Shaping a nanobody against an Rpn family nuclease

The binder covers a surface of the target where two helical stretches lie beside beta strands and a short loop, with exposed hydrophobic side chains bordered by charged ones. The target is an Rpn family recombination-promoting nuclease/putative transposase from Bacillota, possibly just one domain of it. Nothing here has been made or assayed, so all structures and binding effects are predictions.

Target sequence: MKIQNPHDKFFKETFGNVEVTKDFLNNYLPQNIMNVIDMNTLEPQKDSFINEELQEGFSDMLFKVNINKKEGYIYFVFEHKSYTSIDIAFQLLKYMIEIWESKIKKEKTDKLPMIIPLVIYHGKGS

Starting nanobody: QVQLQESGGGLVQAGGSLRLSCAASGSVSSIFATDWDRQAPGKQRELVATIFSNGVTRYADSVKGRFTISRDNAKNTVYLQMNSLKPEDTAVYYCNAYVFDKGLNLYEYWGQGTQVTVSS

The predicted pose of the binder on its target:
């Protein structure tokens, strides 16, 4: 019997609802970032960049959104397990490069769209 | 820094109703979502219902139409109204709260659980 990762299901079901994602961004992102985002353009994407070996510890979701009136992205990564900050930084850079490569090929552009990476860490509650 | 206290569990006949309460205290304004989960003996914990800070609700298919989650902001309390109860609903019911801090750390806070037993 294959056991589904409950944290991945929660994350994707939660942030797959665009209205919940908009409310989250409005309440939890710094205002200087929110000032450049056009929330009315927020659109979930089907892409996932986390490979099979990392899926036990991570979930991701990609959103297209206009940033400074240009096409950009918000890339959510939910870390189910604690890693060192160095490890997550390398993983984020790798994923951002993959997002850029994928979108350049599909949209035939030579510009790198802005990607805002958001890492959600699973901490311990009481 | 959120504390949760469940109440309202008990023994009820099939077809009956119960109302569970989850009273929250502490940093309650930072709660992003409140879940009711349940766990029957020998089974995995399963999501029953969610209410998000913006008022959106979500239900497991097994309870949709029978259970209603709601919130009283004045009392910082989330309710689970359970109608048309079945023996399959027998479980320990837990509320938990999801809280984000400014660094986007997600914290989960759990209550101790309340037993619901539905007799046939």
């Amino acid at each position: 019997m294959k056991i589904q990762n409950p944290h991945d299901k929660f994350f994707k079901e939660t942030f797959g609802n665009v209205e919940v994602t908009k409310d989250f961004l409005n309440n939890y992102l710094p205002q200087n970032i929110m000032n450049v985002i056009d929330m009315n353009t927020l659109e979930p994407q089907k892409d996932s960049f986390i490979n099979e070996e990392l899926q036990e510890g991570f979930s991701d979701m990609l959103f297209k959104v206009n940033i400074n009136k240009k096409e950009g992205y918000i890339y959510f990564v939910f870390e189910h397990k604690s890693y060192t900050s160095i490890d997550i930084a390398f993983q984020l850079l790798k994923y951002m490069i993959e997002i850029w490569e994928s979108k350049i090929k599909k949209e035939k552009t030579d510009k790198l769209p802005m990607i805002i990476p958001l890492v959600i860490y699973h901490g311990k509650g009481s | 820094q959120v504390q949760l206290q469940e109440s309202g569990g008990g023994l009820v006949q099939a077809g009956g109703s119960l109302r569970l309460s989850c009273a929250a205290s502490g940093s309650v304004s930072s709660i992003f979502a409140t879940d009711w989960d349940r766990q029957a003996p020998g089974k995995q914990r399963e999501l029953v219902a969610t209410i998000f800070s913006n008022g959106v609700t979500r239900y497991a298919d097994s309870v949709k139409g029978r259970f209603t989650i709601s919130r009283d902001n004045a009392k910082n309390t989330v309710y689970l109204q359970m109608n048309s109860l079945k023996p399959e609903d027998t479980a320990v019911y837990y509320c938990n709260a999801y809280v984000f801090d400014k660094g986007l750390n997600l914290y989960e806070y759990w209550g101790q659980g309340t037993q619901v037993t539905v007799s046939s």

Numbering is sequential along each chain, with no antibody scheme applied. Each step changes the binder and is compared with the reference, meaning the best design so far.

Step 1 is S53G/E108L, and the predicted binding verdict is much worse. In the reference, S53 in CDR2 hydrogen-bonds to target D23, and E108 in CDR3 to target H122. Neither new side chain can make such a bond, but the variant has no reliable pose, so the cause stays uncertain.

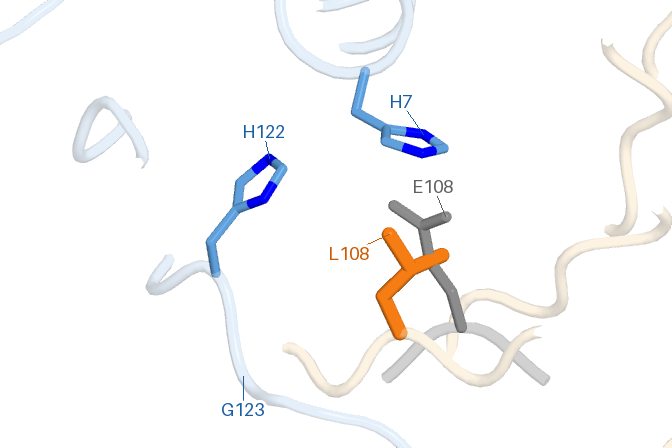
E108L near target H7, H122 and G123, with the old side chain gray, the new one orange and target residues blue. In every panel, a dashed line is a polar contact in that particular model; a bond that most other predictions lack is treated as absent in the text.

In step 2, F32G/E108Y pushes predicted binding far downward. F32 in CDR1 normally rests against target T14, F15, V20 and F24, and glycine would leave that hydrophobic patch uncovered. Tyrosine also removes the acid facing target H122. Again, no convincing pose emerges.

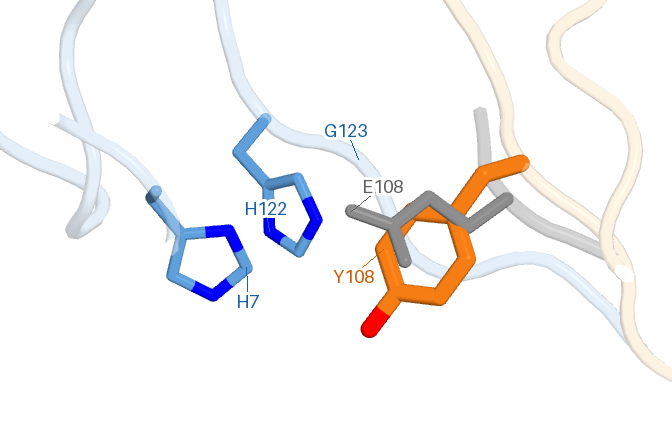
E108Y near target H7, H122 and G123, with the variant laid onto the earlier design's pose.

Step 3 tries F32H/L106A, whose modelled grip is looser than before. Of the patch F32 covered, the more polar histidine touches only target T14. A106 in CDR3 keeps the contact with target F78 and the backbone hydrogen bonds to target Y121 and G123. That makes position 32 the likelier culprit, though contacts shift elsewhere too.

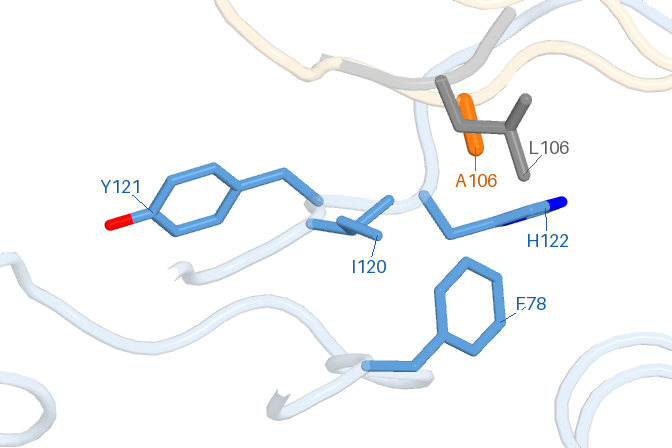
L106A near target F78, I120, Y121 and H122.

Step 4, Y98L/D101N, gives a weaker predicted binder. Both positions are in CDR3, where Y98 lies against target F10 and D101 only grazes target Y28. Losing a ring-to-ring contact could matter, but the variant's placement is too uncertain to tell.

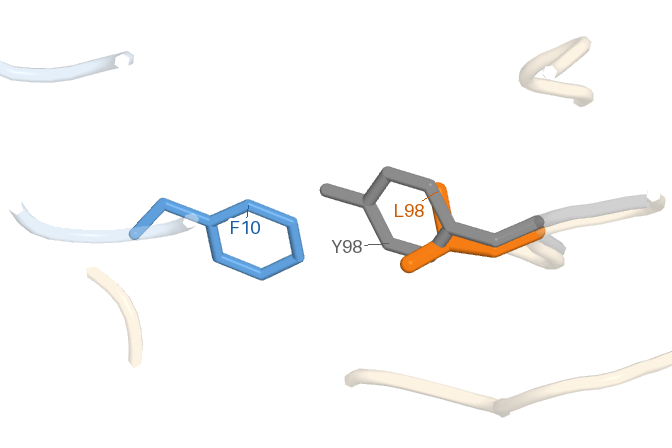
Y98L near target F10.

Step 5 is S53R/V56I, which probably binds better, according to the model. Serine's hydrogen bond to target D23 becomes a salt bridge, as expected for a long, positive side chain facing an acid. I56, also in CDR2, keeps valine's contact with target V20 and reaches E19 as well. Both changes carry forward into the new reference.

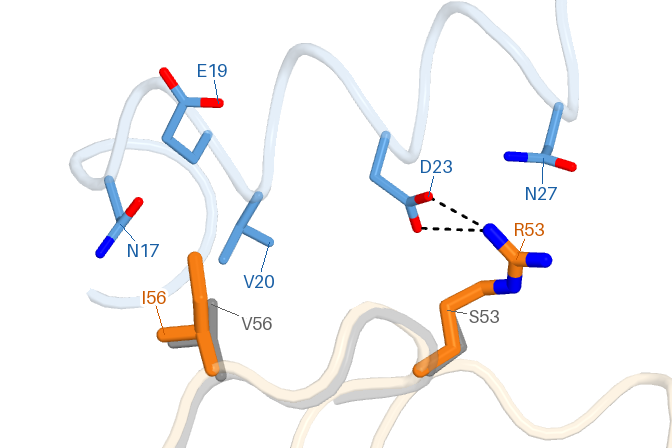
V56I and S53R near target N17, E19, V20, D23 and N27.

For step 6, F52L/F100I, the computed verdict is much worse. L52 in CDR2 still touches target T14 and V20, but binder N54 loses its hydrogen bond to the target E19 backbone, and binder I56 loses target E19 and V20. In CDR3, I100 keeps target F24 and Y28, gaining a backbone hydrogen bond to the latter, but gives up F15 and I120. The smaller side chains seem to fill the interface less well.

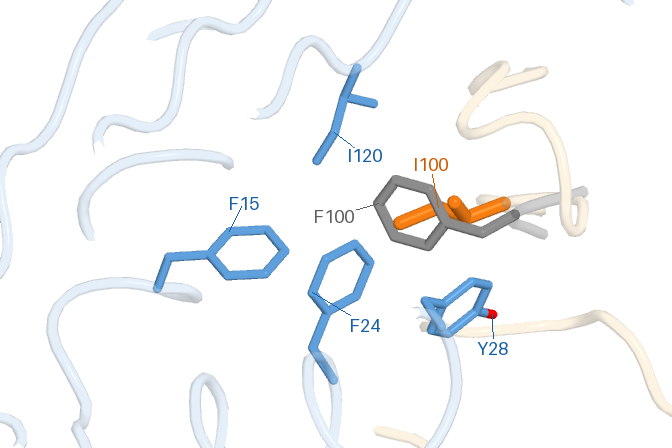
F100I near target F15, F24, Y28 and I120.

In step 7, R53S/R58I moves predicted binding downward. The CDR2 arginines R53 and R58 form salt bridges with target D23 and E13, respectively, and their replacements hardly reach those acids. The lost charge pairing is a plausible explanation.

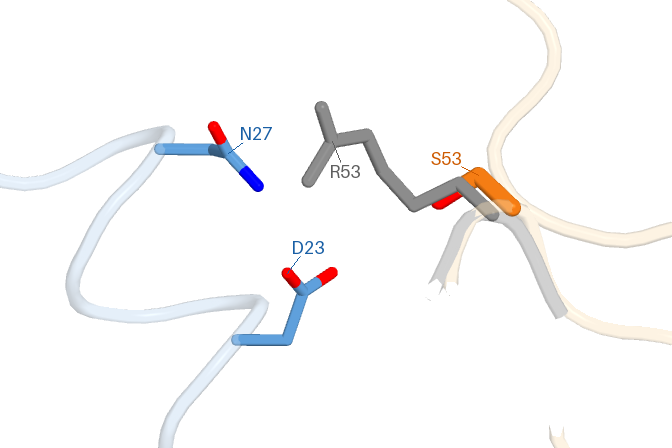
R53S near target D23 and N27.

Step 8 brings F32Y/Y109N, and the expected grip is looser. Y32 hydrogen-bonds to the backbone of target V20 and touches Y28, but leaves T14. At the end of CDR3, N109 has no lasting contact where tyrosine lay against target G125 and S126. The new hydrogen bond apparently does not make up for these losses.

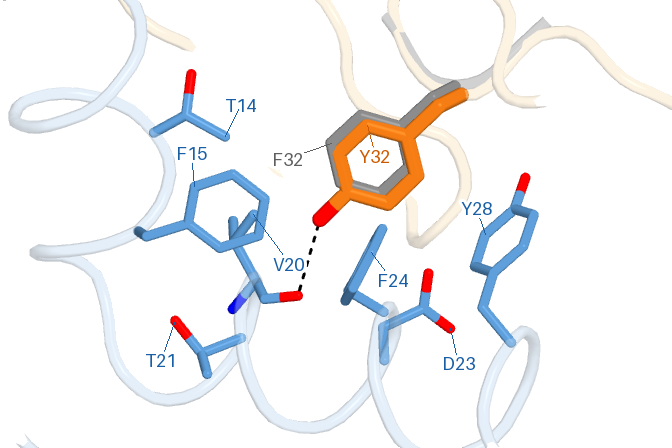
F32Y near target T14, F15, V20, T21, D23, F24 and Y28.

Step 9, F52L/Y109L, is predicted to be a far weaker binder. L109 falls away from target G125 and S126. L52 keeps target T14 and V20, yet binder N54 and I56 lose the same contacts as in step 6. The repeat suggests that the ring at 52 helps seat the rest of CDR2.

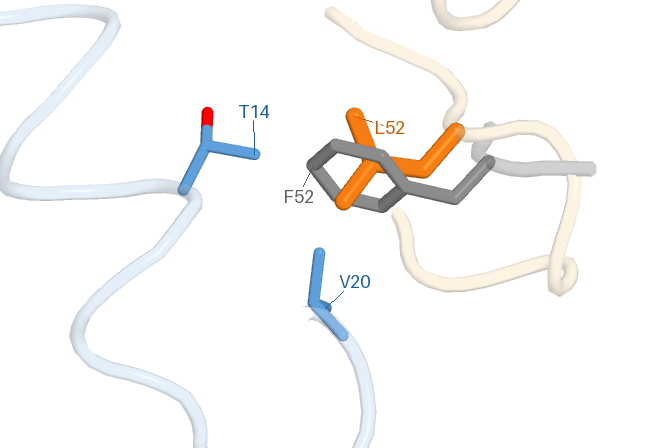
F52L near target T14 and V20.

Step 10 is R53S/L106I, which probably binds worse, going by the model. The salt bridge to target D23 disappears, along with the bond from binder N54 to the target E19 backbone. I106 preserves the backbone pairing with target Y121 and G123, while its differently branched side chain trades target F10 for I120. Either change could contribute.

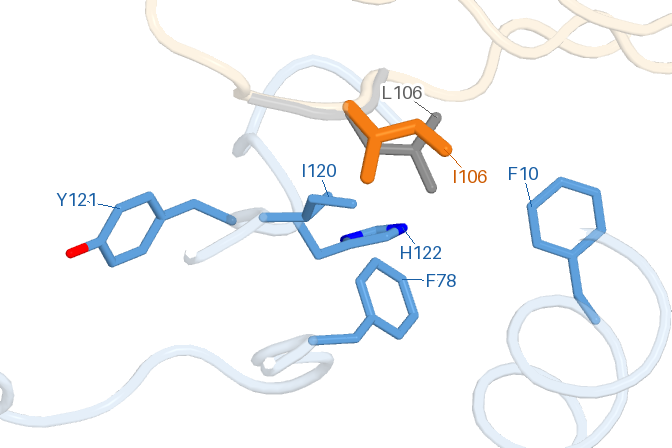
L106I near target F10, F78, I120, Y121 and H122.

For step 11, R53S/Y98K, the predicted verdict is steady, and the reference stays. The bridge to target D23 goes again, but this time binder N54 keeps its bond. K98 still touches target F10, presumably through its hydrocarbon stem. Lysine may offset the loss at 53, though the contacts don't establish that. Evidently neither R53 nor a ring at 98 is indispensable in the model.

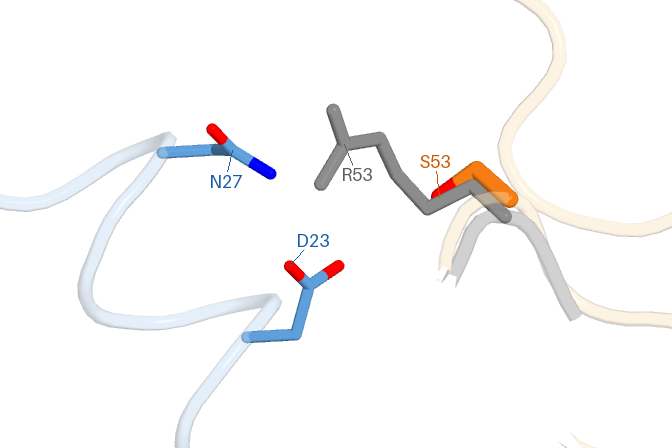
R53S near target D23 and N27.

In step 12, F52R/F100A drives predicted binding sharply downward, leaving no trustworthy pose. Arginine puts a charge where a ring covered target T14 and V20. Alanine is too short to fill the space among target F15, F24, Y28 and I120. Either could plausibly unseat the binder.

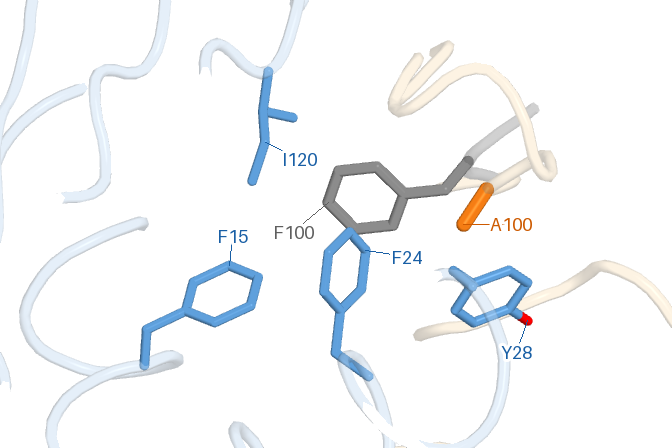
F100A near target F15, F24, Y28 and I120.

Step 13 tries F52L/I56Y, with a modelled grip far looser than the reference's. Y56 keeps target V20 and swaps E19 for N17. L52 retains target T14 and V20, but binder N54 once more loses its hydrogen bond. F52L has now fared badly with three different partners, which makes it the leading suspect.

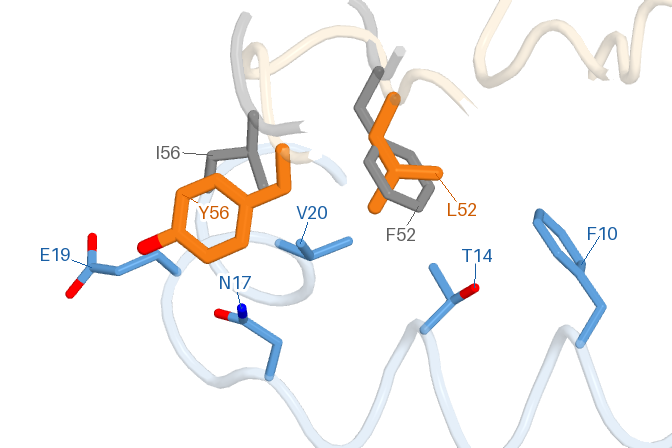
I56Y and F52L near target F10, T14, N17, E19 and V20.

Step 14, F52W/Y98H, yields a stronger predicted binder. Tryptophan keeps target T14 and V20, extends to E13 and adds a hydrogen bond to T14, something phenylalanine's ring cannot offer. H98 maintains the contact with target F10, while binder E108 moves from target H122 toward H7. The larger ring at 52 is an appealing explanation, but it is not tested alone. Both changes join the reference.

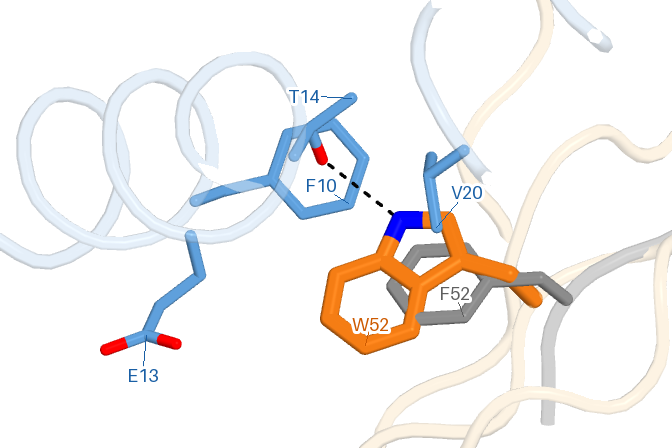
F52W near target F10, E13, T14 and V20.

Step 15 is F32Q/I56E, which the model suggests binds worse. Q32 hydrogen-bonds to target Y28 but abandons T14, V20 and F24, so a polar group again seems a poor substitute on this patch. E56 still touches target V20, though it brings negative charge to a helix already carrying E19 and D23.

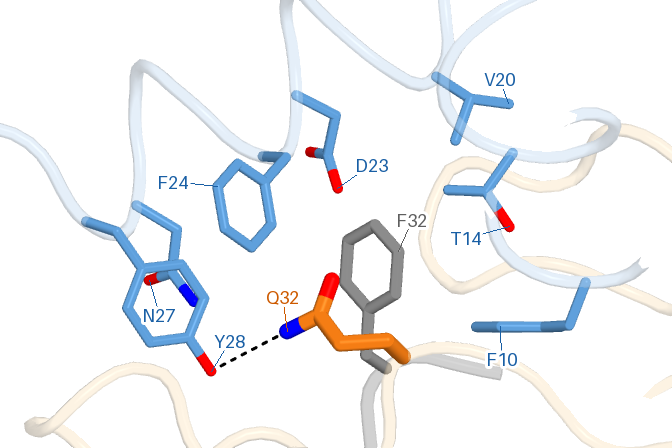
F32Q near target F10, T14, V20, D23, F24, N27 and Y28.

For step 16, Y107M/Y109H, the computed verdict is steady, so neither change is kept. M107 in CDR3 holds target G123 and K124 but loses G125, and H109 only brushes target G125 and S126. Binder E108 gains a backbone hydrogen bond with target S126. This edge of the interface seems to have some latitude.

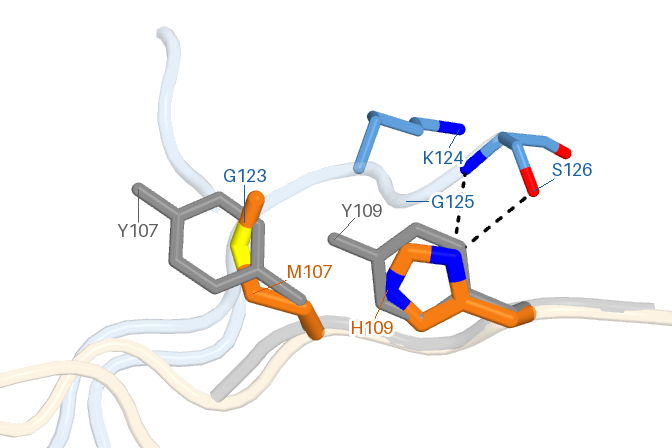
Y107M and Y109H near target G123, K124, G125 and S126.

In step 17, R53Y/Y107R sends predicted binding far downward. Y53 hydrogen-bonds to target N27 and the D23 backbone but cannot form the salt bridge, and binder N54 switches from the target E19 backbone to D23. R107 keeps only target G125, losing G123 and K124, perhaps because arginine and lysine repel. Both sites could share the blame.

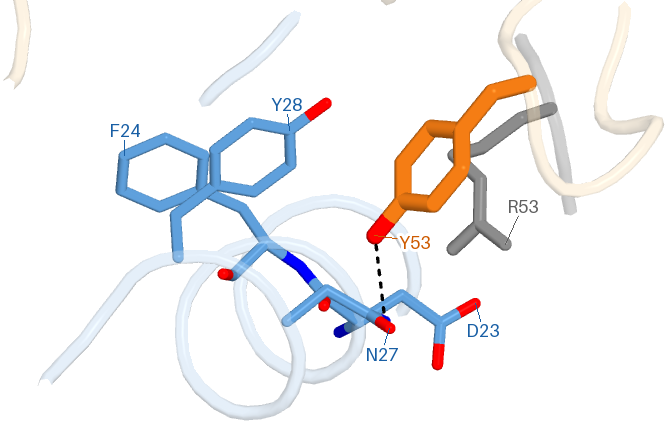
R53Y near target D23, F24, N27 and Y28.

Step 18 tries I56V/F100M, whose expected grip is about as tight as before, leaving the reference in place. V56 still meets target V20, and M100 reaches target F24, Y28 and I120 just as phenylalanine does. A long, flexible hydrophobic side chain can apparently stand in for the ring here.

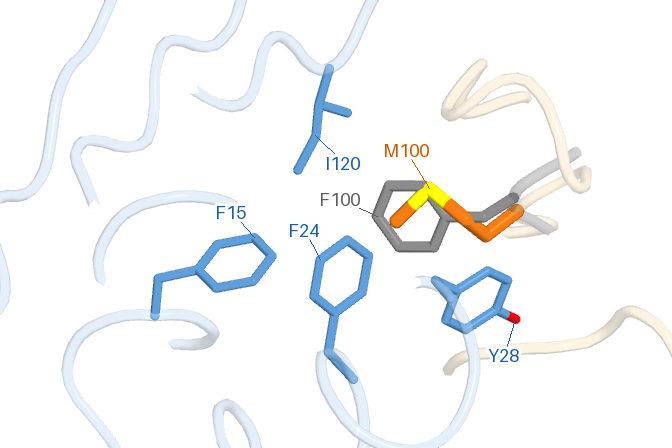
F100M near target F15, F24, Y28 and I120.

The best design overall is the one from step 14, carrying F52W/S53R/V56I/Y98H. It is predicted to bind far better than the start, with moderate confidence in the modelled interface.

Final nanobody: QVQLQESGGGLVQAGGSLRLSCAASGSVSSIFATDWDRQAPGKQRELVATIWRNGITRYADSVKGRFTISRDNAKNTVYLQMNSLKPEDTAVYYCNAHVFDKGLNLYEYWGQGTQVTVSS

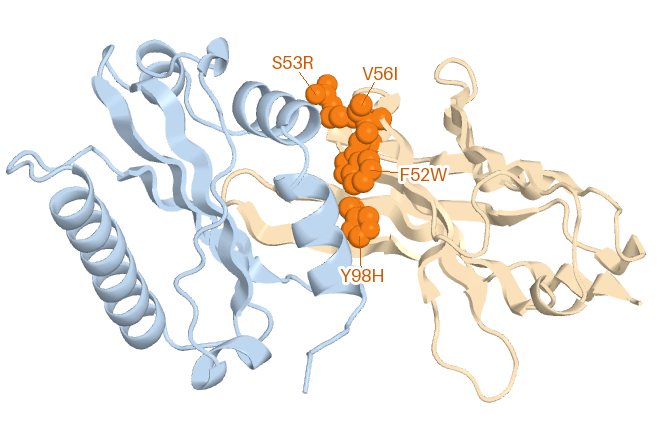
The whole final complex, with the target pale blue, the binder pale orange and side chains that differ from the start as orange spheres.

So what does this target want? Since the changes came in pairs, each preference is an inference, but the predictions favor broad hydrophobic cover over its helices. That means phenylalanine at binder 32 against target T14, V20 and F24, and a large aromatic at 52, with tryptophan in the best design. Binder 100 suits phenylalanine or methionine against target F24, Y28 and I120, and isoleucine or valine serves at 56 beside target V20. Binder 98 meets target F10 and appears more flexible, with histidine, tyrosine and lysine all present in variants that hold up.

Around that core, the predictions favor arginines at binder 53 and 58, facing target D23 and E13, although losing the one at 53 can be tolerated. They also favor keeping the backbone of binder L104 and L106 paired with the target around Y121 and G123, the N54 bond to the target E19 backbone, and E108 near the target's histidines. The changes to avoid, by the same predictions, are small or polar replacements at 32, leucine or arginine at 52 and shorter side chains at 100, with more tentative warnings against an acid at 56 or arginine at 107 beside target K124.